# Design review: a minibinder against transcription elongation factor GreA

Target, GreA from the Patescibacteria group: MQTPKRKSEQTRRYNDDDNYLTPEKIQELKNELERLEQQIRPKVVEDLTAAREMGDLSENAAYSYAKGRLAGIDRRLFEINEKLKNAIVIQRGAGENGAVCIGSTVTVRINNQERIFEITGSQETDPGSGRISHRSPVGSALLGHIIGDIVQIKITDHKVDYEIIKII

Starting design, 87 residues: QPEVEEELDGKSAKALLKEIASSEGNYVTPIERKKLEDGTYSALFKVNLDGEEKYYLFITDDPDVFYNFLIQAIELSWRGEQYRKNQ

Structure prediction before any mutation:
Amino acid sequence: MQTPKRKSEQTRRYNDDDNYLTPEKIQELKNELERLEQQIRPKVVEDLTAAREMGDLSENAAYSYAKGRLAGIDRRLFEINEKLKNAIVIQRGAGENGAVCIGSTVTVRINNQERIFEITGSQETDPGSGRISHRSPVGSALLGHIIGDIVQIKITDHKVDYEIIKII
Amino acid sequence: QPEVEEELDGKSAKALLKEIASSEGNYVTPIERKKLEDGTYSALFKVNLDGEEKYYLFITDDPDVFYNFLIQAIELSWRGEQYRKNQ
Repeated sequence: MQTPKRKSEQTRRYNDDDNYLTPEKIQELKNELERLEQQIRPKVVEDLTAAREMGDLSENAAYSYAKGRLAGIDRRLFEINEKLKNAIVIQRGAGENGAVCIGSTVTVRINNQERIFEITGSQETDPGSGRISHRSPVGSALLGHIIGDIVQIKITDHKVDYEIIKII
Repeated sequence: QPEVEEELDGKSAKALLKEIASSEGNYVTPIERKKLEDGTYSALFKVNLDGEEKYYLFITDDPDVFYNFLIQAIELSWRGEQYRKNQ
């Protein structure tokens, strides 16, 4: 008894399989949920109700604006609830036996320079600051390794050695 | 070979990566890297900023700057692919 999935639903399902979130992100989402439910949505519903009382709804700009805002709010509420429902909490620190895991901050040596990467879920990345997904090229290559390991990462058509020197 | 919009040094390449990183819809596609006869390094890459695609050439004689650039470009390329999958 399964209905055929729409193309957008299939794309969203296949692309959204990383549910790892930091405690800070979870709290941020809970705060946004509360604000949307307790403050923003009720005000927009009031605006919609007031605009409806102004007559011809098909050409009422205030009604159209409020209706669009409400749809956007409800879409965001759905997204937040799905993220919280499926969330897997990231524990910061090294994994078993001191190995790199999601939540680890890893210092590597590349040639003559040190670089710091924070391994996180796909929803909290910032590559410019070194926050990378555990599924990204660099992040996935580092997972499971320990201090002293040399990891090869493919960059375009050649490989570069990363020596792990610190994991926290 | 595509027409290059601009040839970048280390400072301008770093600034461009920061601009690419500033929005999830921006992305970069590394195309080619090579070590030139004179010992400098070059990277050809395509950048999409706000829907506009342009080609850039990054040239430097500093291998540490060069590989740091490539690492960031690869991570941003991957991020861009993930963003497009989710649209």

The binder's second helix lay across a site formed by the target's strands, helices and loops. Binder Tyr67, Leu70, Ile71 and Ile74 covered a hydrophobic patch of target Phe117, Ile155, Val160 and Tyr162. Further along, binder Glu75 hydrogen-bonded to target Ser136 and the Val138 backbone, while binder Trp78 rested against target Ser133, Arg135, Ser136 and Pro137.

All structures and outcomes here come from computational prediction; none was measured.

## 1. Glu75Lys, Leu76Tyr and Arg79Ser

The Glu75Lys, Leu76Tyr and Arg79Ser variant was predicted to bind far worse than the starting design. It could not be placed reliably on the target. Reversing the charge at position 75 plausibly broke the hydrogen bonds to target Ser136 and Val138, although the bulkier Tyr76 might also have crowded target Pro127. Binder Arg79 had made no consistent contact.

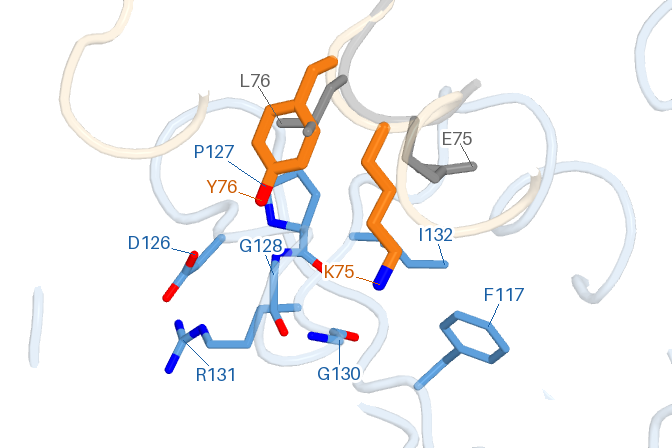
Glu75Lys and Leu76Tyr overlaid on the earlier pose, with old side chains gray, new ones orange, and target residues, including Pro127 and Ile132, blue. Only one of the repeated predictions is pictured each time, with dashes for its possible hydrogen bonds; the text counts only contacts that most of the models share.

## 2. Leu70Tyr, Leu76Phe and Arg79His

With Leu70Tyr, Leu76Phe and Arg79His, predicted recognition of the target deteriorated sharply, and the starting design was retained. The two leucines had rested against target Ile155 and Pro127, respectively. Aromatic rings may have been too large there, but the variant gave no dependable complex and no mutation was tested separately.

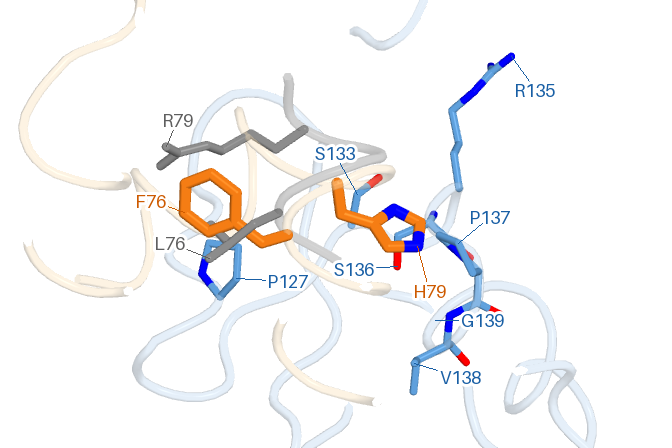
Arg79His and Leu76Phe overlaid on the earlier pose near target Pro127, Arg135 and Ser136.

## 3. Pro63Glu

When the binder took on Pro63Glu, its predicted engagement was enhanced, and this variant became the working design. Proline, in the second helix, had only grazed target Asn111, whereas glutamate lay against it and formed a hydrogen bond. The longer polar side chain probably suited this loop amide better.

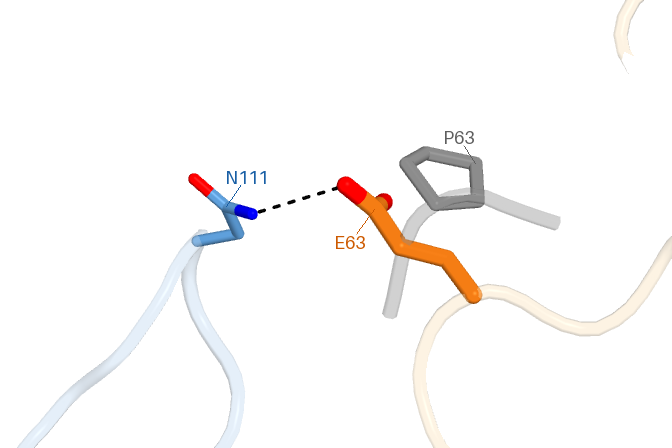
Pro63Glu beside target Asn111.

## 4. Asp64Asn

Grafting Asp64Asn onto the working design left its modelled grip about the same, and the mutation was set aside. Acid and amide both sat against target Gln113, suggesting that this contact did not require a charge. Binder Leu76 also regained its original contact with target Pro127, without evident benefit.

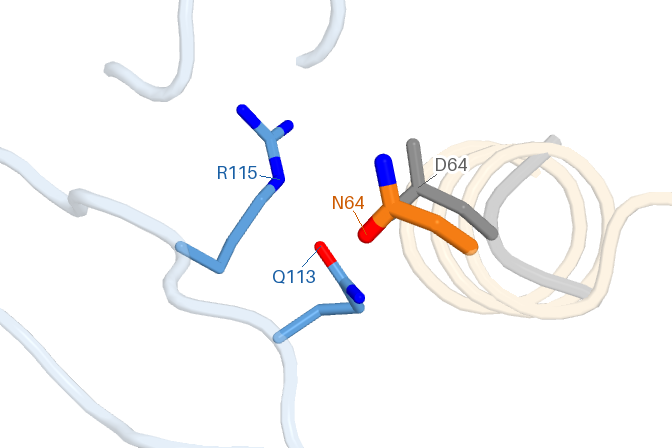
Asp64Asn with target Gln113 and Arg115.

## 5. Asp64Ser, Asn68Ile and Asn86Gln

For the Asp64Ser, Asn68Ile and Asn86Gln variant, computed binding was far worse, and none of the three was kept. Binder Asp64 and Asn86 had contacted target Gln113 and Tyr14, while Asn68 had brushed target Arg115. Isoleucine may have been a poor neighbour for that arginine, but no credible binding arrangement emerged and the cause remained unresolved.

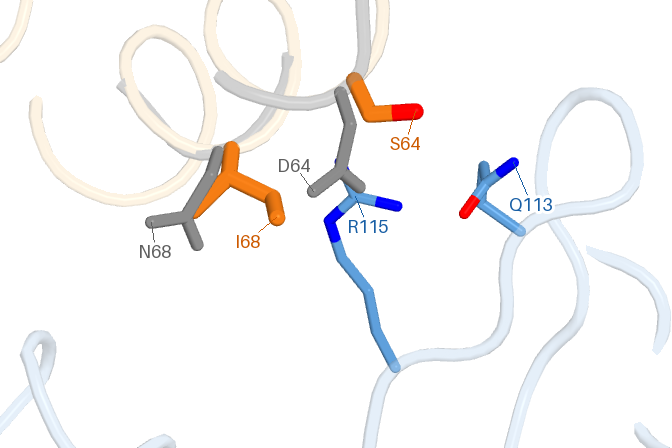
Asp64Ser and Asn68Ile superimposed on the earlier pose beside target Gln113 and Arg115.

## 6. Ile31Val, Ile74Met and Lys85Gly

Once Ile31Val, Ile74Met and Lys85Gly were made, expected recognition fell steeply, and the variant was dropped. Its placement was uncertain. Binder Ile74 had packed against target Ile155, while Ile31 and Lys85 had only skimmed target Thr156 and Thr11. Flexible methionine could have disturbed the packing, or glycine could have destabilised the helix end.

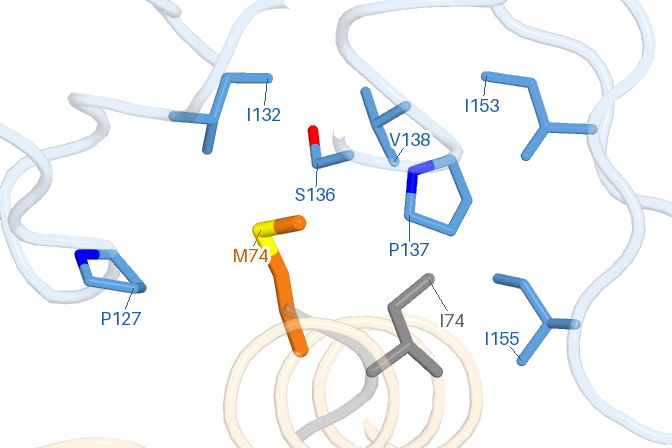
Ile74Met among target Pro137, Val138, Ile153 and Ile155.

## 7. Ile74Leu

With Ile74Leu, predicted engagement was essentially preserved, and isoleucine stayed. The side chain's contact moved from target Ile155 to Pro137, suggesting that either branched hydrophobic residue could serve here. Elsewhere, binder Leu76 picked up target Pro127, Glu63 lost its hydrogen bond to target Asn111, and Gln72 lost contact with target Gly128.

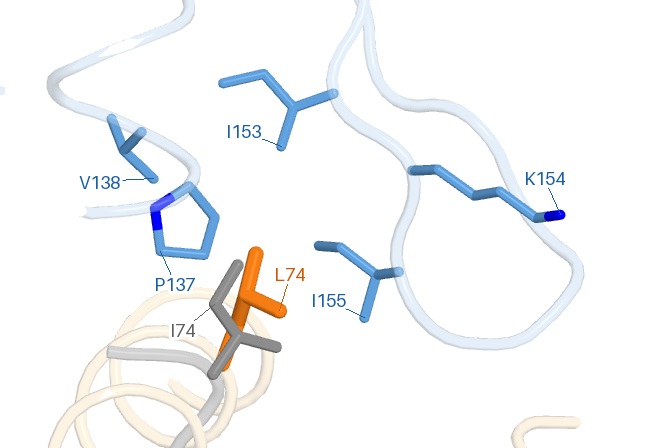
Ile74Leu with target Pro137, Val138 and Ile155.

## 8. Ile31His

Introducing Ile31His greatly loosened the modelled grip, so it was rejected. Isoleucine, on the binder's second strand, had scarcely reached target Thr156, yet the variant had no trustworthy docked position. So slight a contact did not explain the loss; the strand may have needed an aliphatic residue for its own packing.

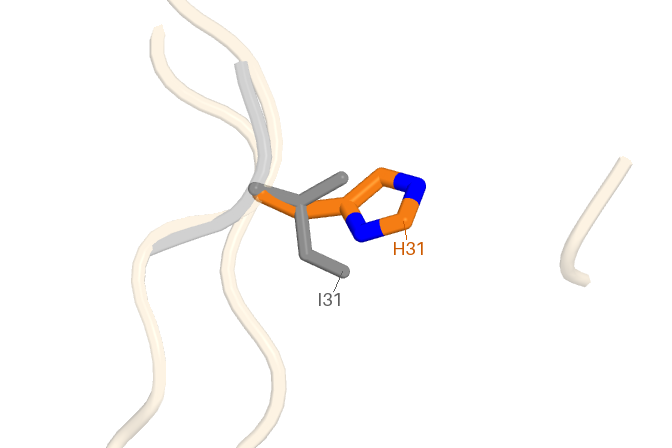
Ile31His overlaid on the earlier pose, with no target residue near enough to draw.

## 9. Gln82Glu

The Gln82Glu variant was predicted to bind far worse and was discarded. Neutral glutamine, late in the second helix, had lain against target Asp16. A carboxylate there would probably repel the aspartate, although the variant's pose was too uncertain to show this.

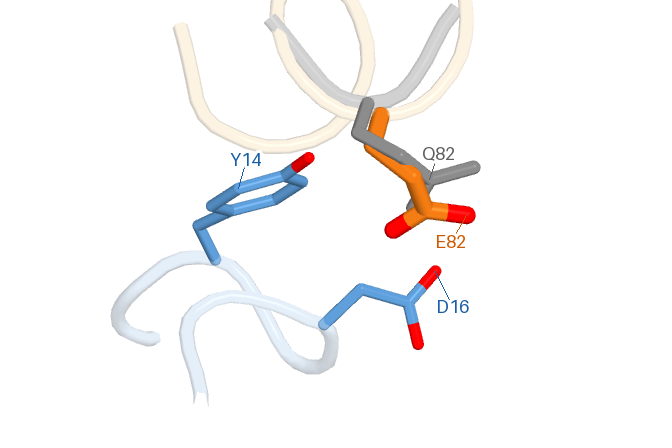
Gln82Glu superimposed on the earlier pose near target Tyr14 and Asp16.

## 10. Asn68Lys

With Asn68Lys, computed recognition deteriorated severely, and asparagine was retained. It had sat at the edge of target Arg115, so lysine likely brought two positive charges together. The variant could not be positioned with confidence.

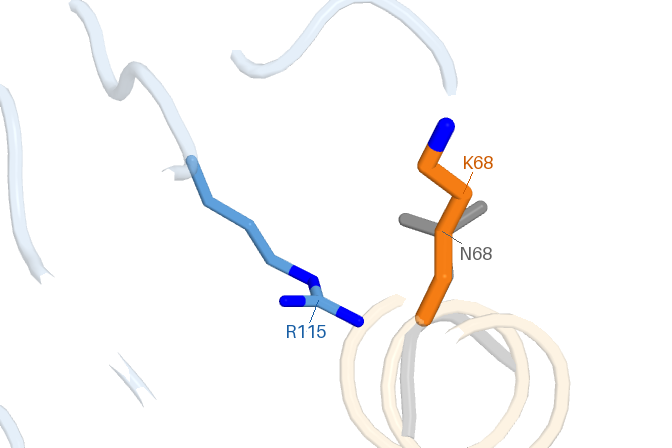
Asn68Lys overlaid on the earlier pose beside target Arg115.

## 11. Phe45Ala

When the binder took on Phe45Ala, its expected engagement was enhanced, and the mutation joined Pro63Glu in the working design. Neither residue at this third-strand position touched the target consistently, and the only contact change was that binder Gln72 left target Gly128. The contacts did not explain the gain, which may have come from repacking within the binder.

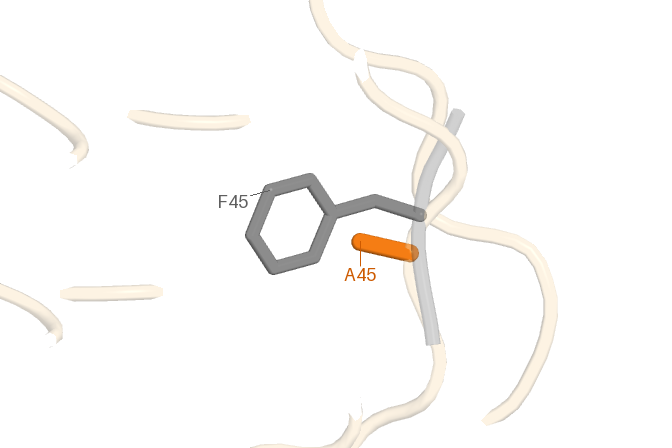
Phe45Ala, with no target residue close enough to show.

## 12. Glu32Asn

Adding Glu32Asn weakened the predicted grip drastically, and it was not kept. Glutamate, on the second strand, had made only glancing contact with target Thr156, and the variant yielded no reliable complex. The lost charge or a change in the strand might have mattered, but the contacts offered no explanation.

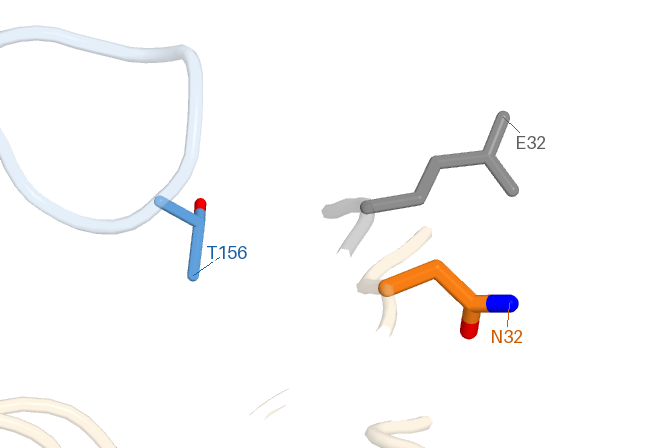
Glu32Asn superimposed on the earlier pose near target Thr156.

## 13. Ile31Thr

For the Ile31Thr variant, modelled binding was worse, so isoleucine remained. Both residues merely brushed target Thr156. Threonine kept the branched shape but was smaller and more polar, which, like the histidine result, suggested a preference for hydrophobicity that target contacts did not account for.

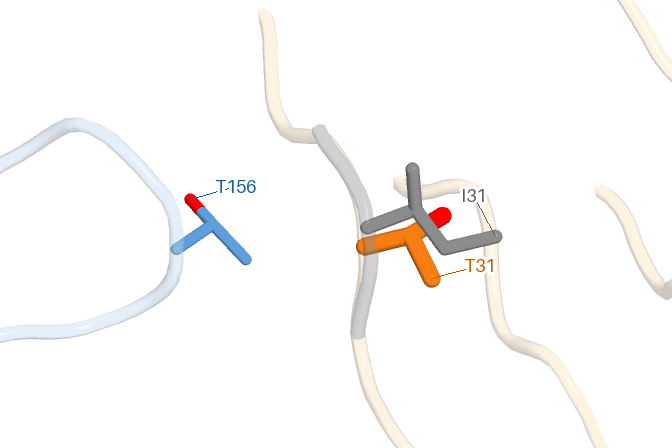
Ile31Thr beside target Thr156.

## 14. Gly10Asp, Asp64Asn and Tyr67Met

With Gly10Asp, Asp64Asn and Tyr67Met together, predicted recognition improved, and all three entered the working design. Binder Asn64 still met target Gln113 and added a backbone hydrogen bond with target Arg115, against which binder Ile71 now also packed. Met67 kept tyrosine's contact with target Val160 but gave up target Asn111. Position 10, in the first helix, had no lasting target contact before or after.

Slimmer methionine may have let the helix settle against the target's strands. Asp64Asn alone had been neutral in an earlier background, however, and no single mutation could be credited.

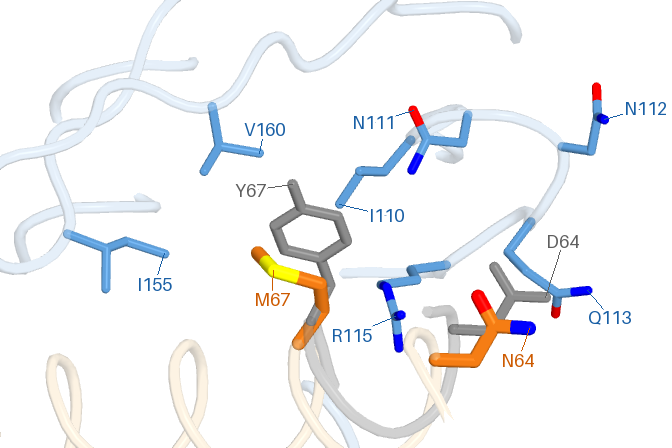
Asp64Asn and Tyr67Met with target Asn111, Gln113, Arg115 and Val160.

## 15. Glu24Pro

After Glu24Pro, computed engagement was roughly preserved, and the working design stayed as it was. Neither residue engaged the target steadily, and this binder loop apparently accommodated proline's restricted backbone.

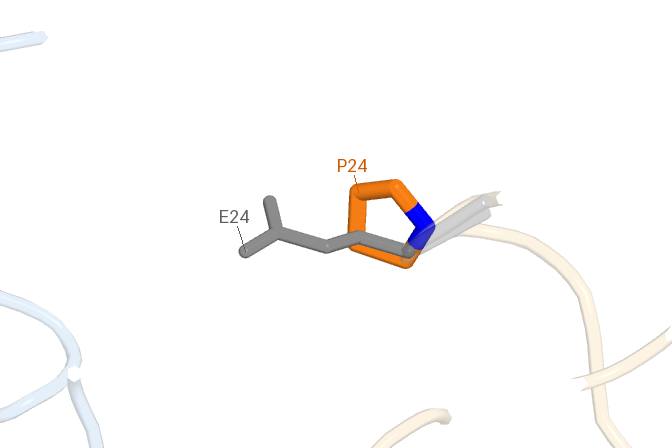
Glu24Pro, with no target residue within drawing range.

## 16. Ile31Leu, Asn68Asp and Gln72Tyr

Grafting Ile31Leu, Asn68Asp and Gln72Tyr onto the working design left its predicted grip about unchanged, and they were not adopted. Two marginal contacts became firmer: binder Asp68 formed a salt bridge with target Arg115, and Tyr72 lay against target Pro127 and Gly128. Leu31, like isoleucine, only grazed target Thr156. Meanwhile, binder Ile71 lost target Arg115 and binder Leu76 lost target Pro127, so the new contacts may simply have replaced existing ones.

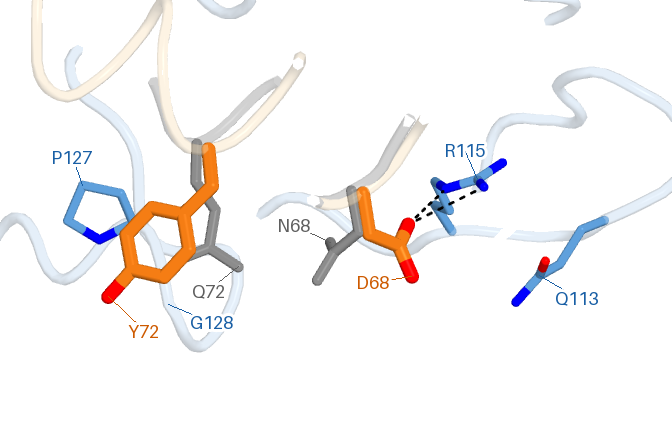
Gln72Tyr and Asn68Asp with target Arg115, Pro127 and Gly128.

## The final design and what this target wants

The best design came from variant 14: QPEVEEELDDKSAKALLKEIASSEGNYVTPIERKKLEDGTYSALAKVNLDGEEKYYLFITDDENVFMNFLIQAIELSWRGEQYRKNQ

It carried Gly10Asp, Phe45Ala, Pro63Glu, Asp64Asn and Tyr67Met. Its interface was modelled with confidence, and it was predicted to bind far better than the starting design.

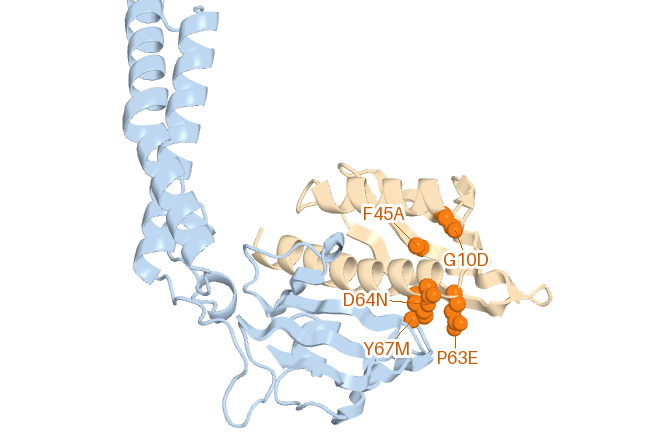
The final complex, with the target pale blue, the binder pale orange, and side chains that differ from the start as orange spheres.

The predictions favoured a helix presenting aliphatic side chains to the target's strands: binder Met67 on target Val160, Leu70 and Ile74 on target Ile155, and Ile71 on target Arg115, Phe117 and Tyr162. Leucine served about equally at position 74. Further along, binder Glu75 accepted hydrogen bonds from target Ser136 and the Val138 backbone, Leu76 covered target Pro127, and Trp78 spread over the surface around target Pro137. These three were never varied alone, so their importance was inferred mainly from the structures.

At the rim, the predictions favoured glutamate at binder position 63, near target Asn111, and accepted either aspartate or asparagine at 64. On the second strand, where binder Pro30 and Arg33 met target Thr156 and His158, they favoured keeping Glu32 and a hydrophobic residue such as isoleucine at 31. Away from the interface, they preferred alanine to phenylalanine at 45.

They argued against placing like charges together, as with binder Lys68 near target Arg115 or binder Glu82 near target Asp16, and against polar residues at 31. Lysine at 75 and aromatic rings at 70 and 76 also warranted caution, although these were tested only in combinations.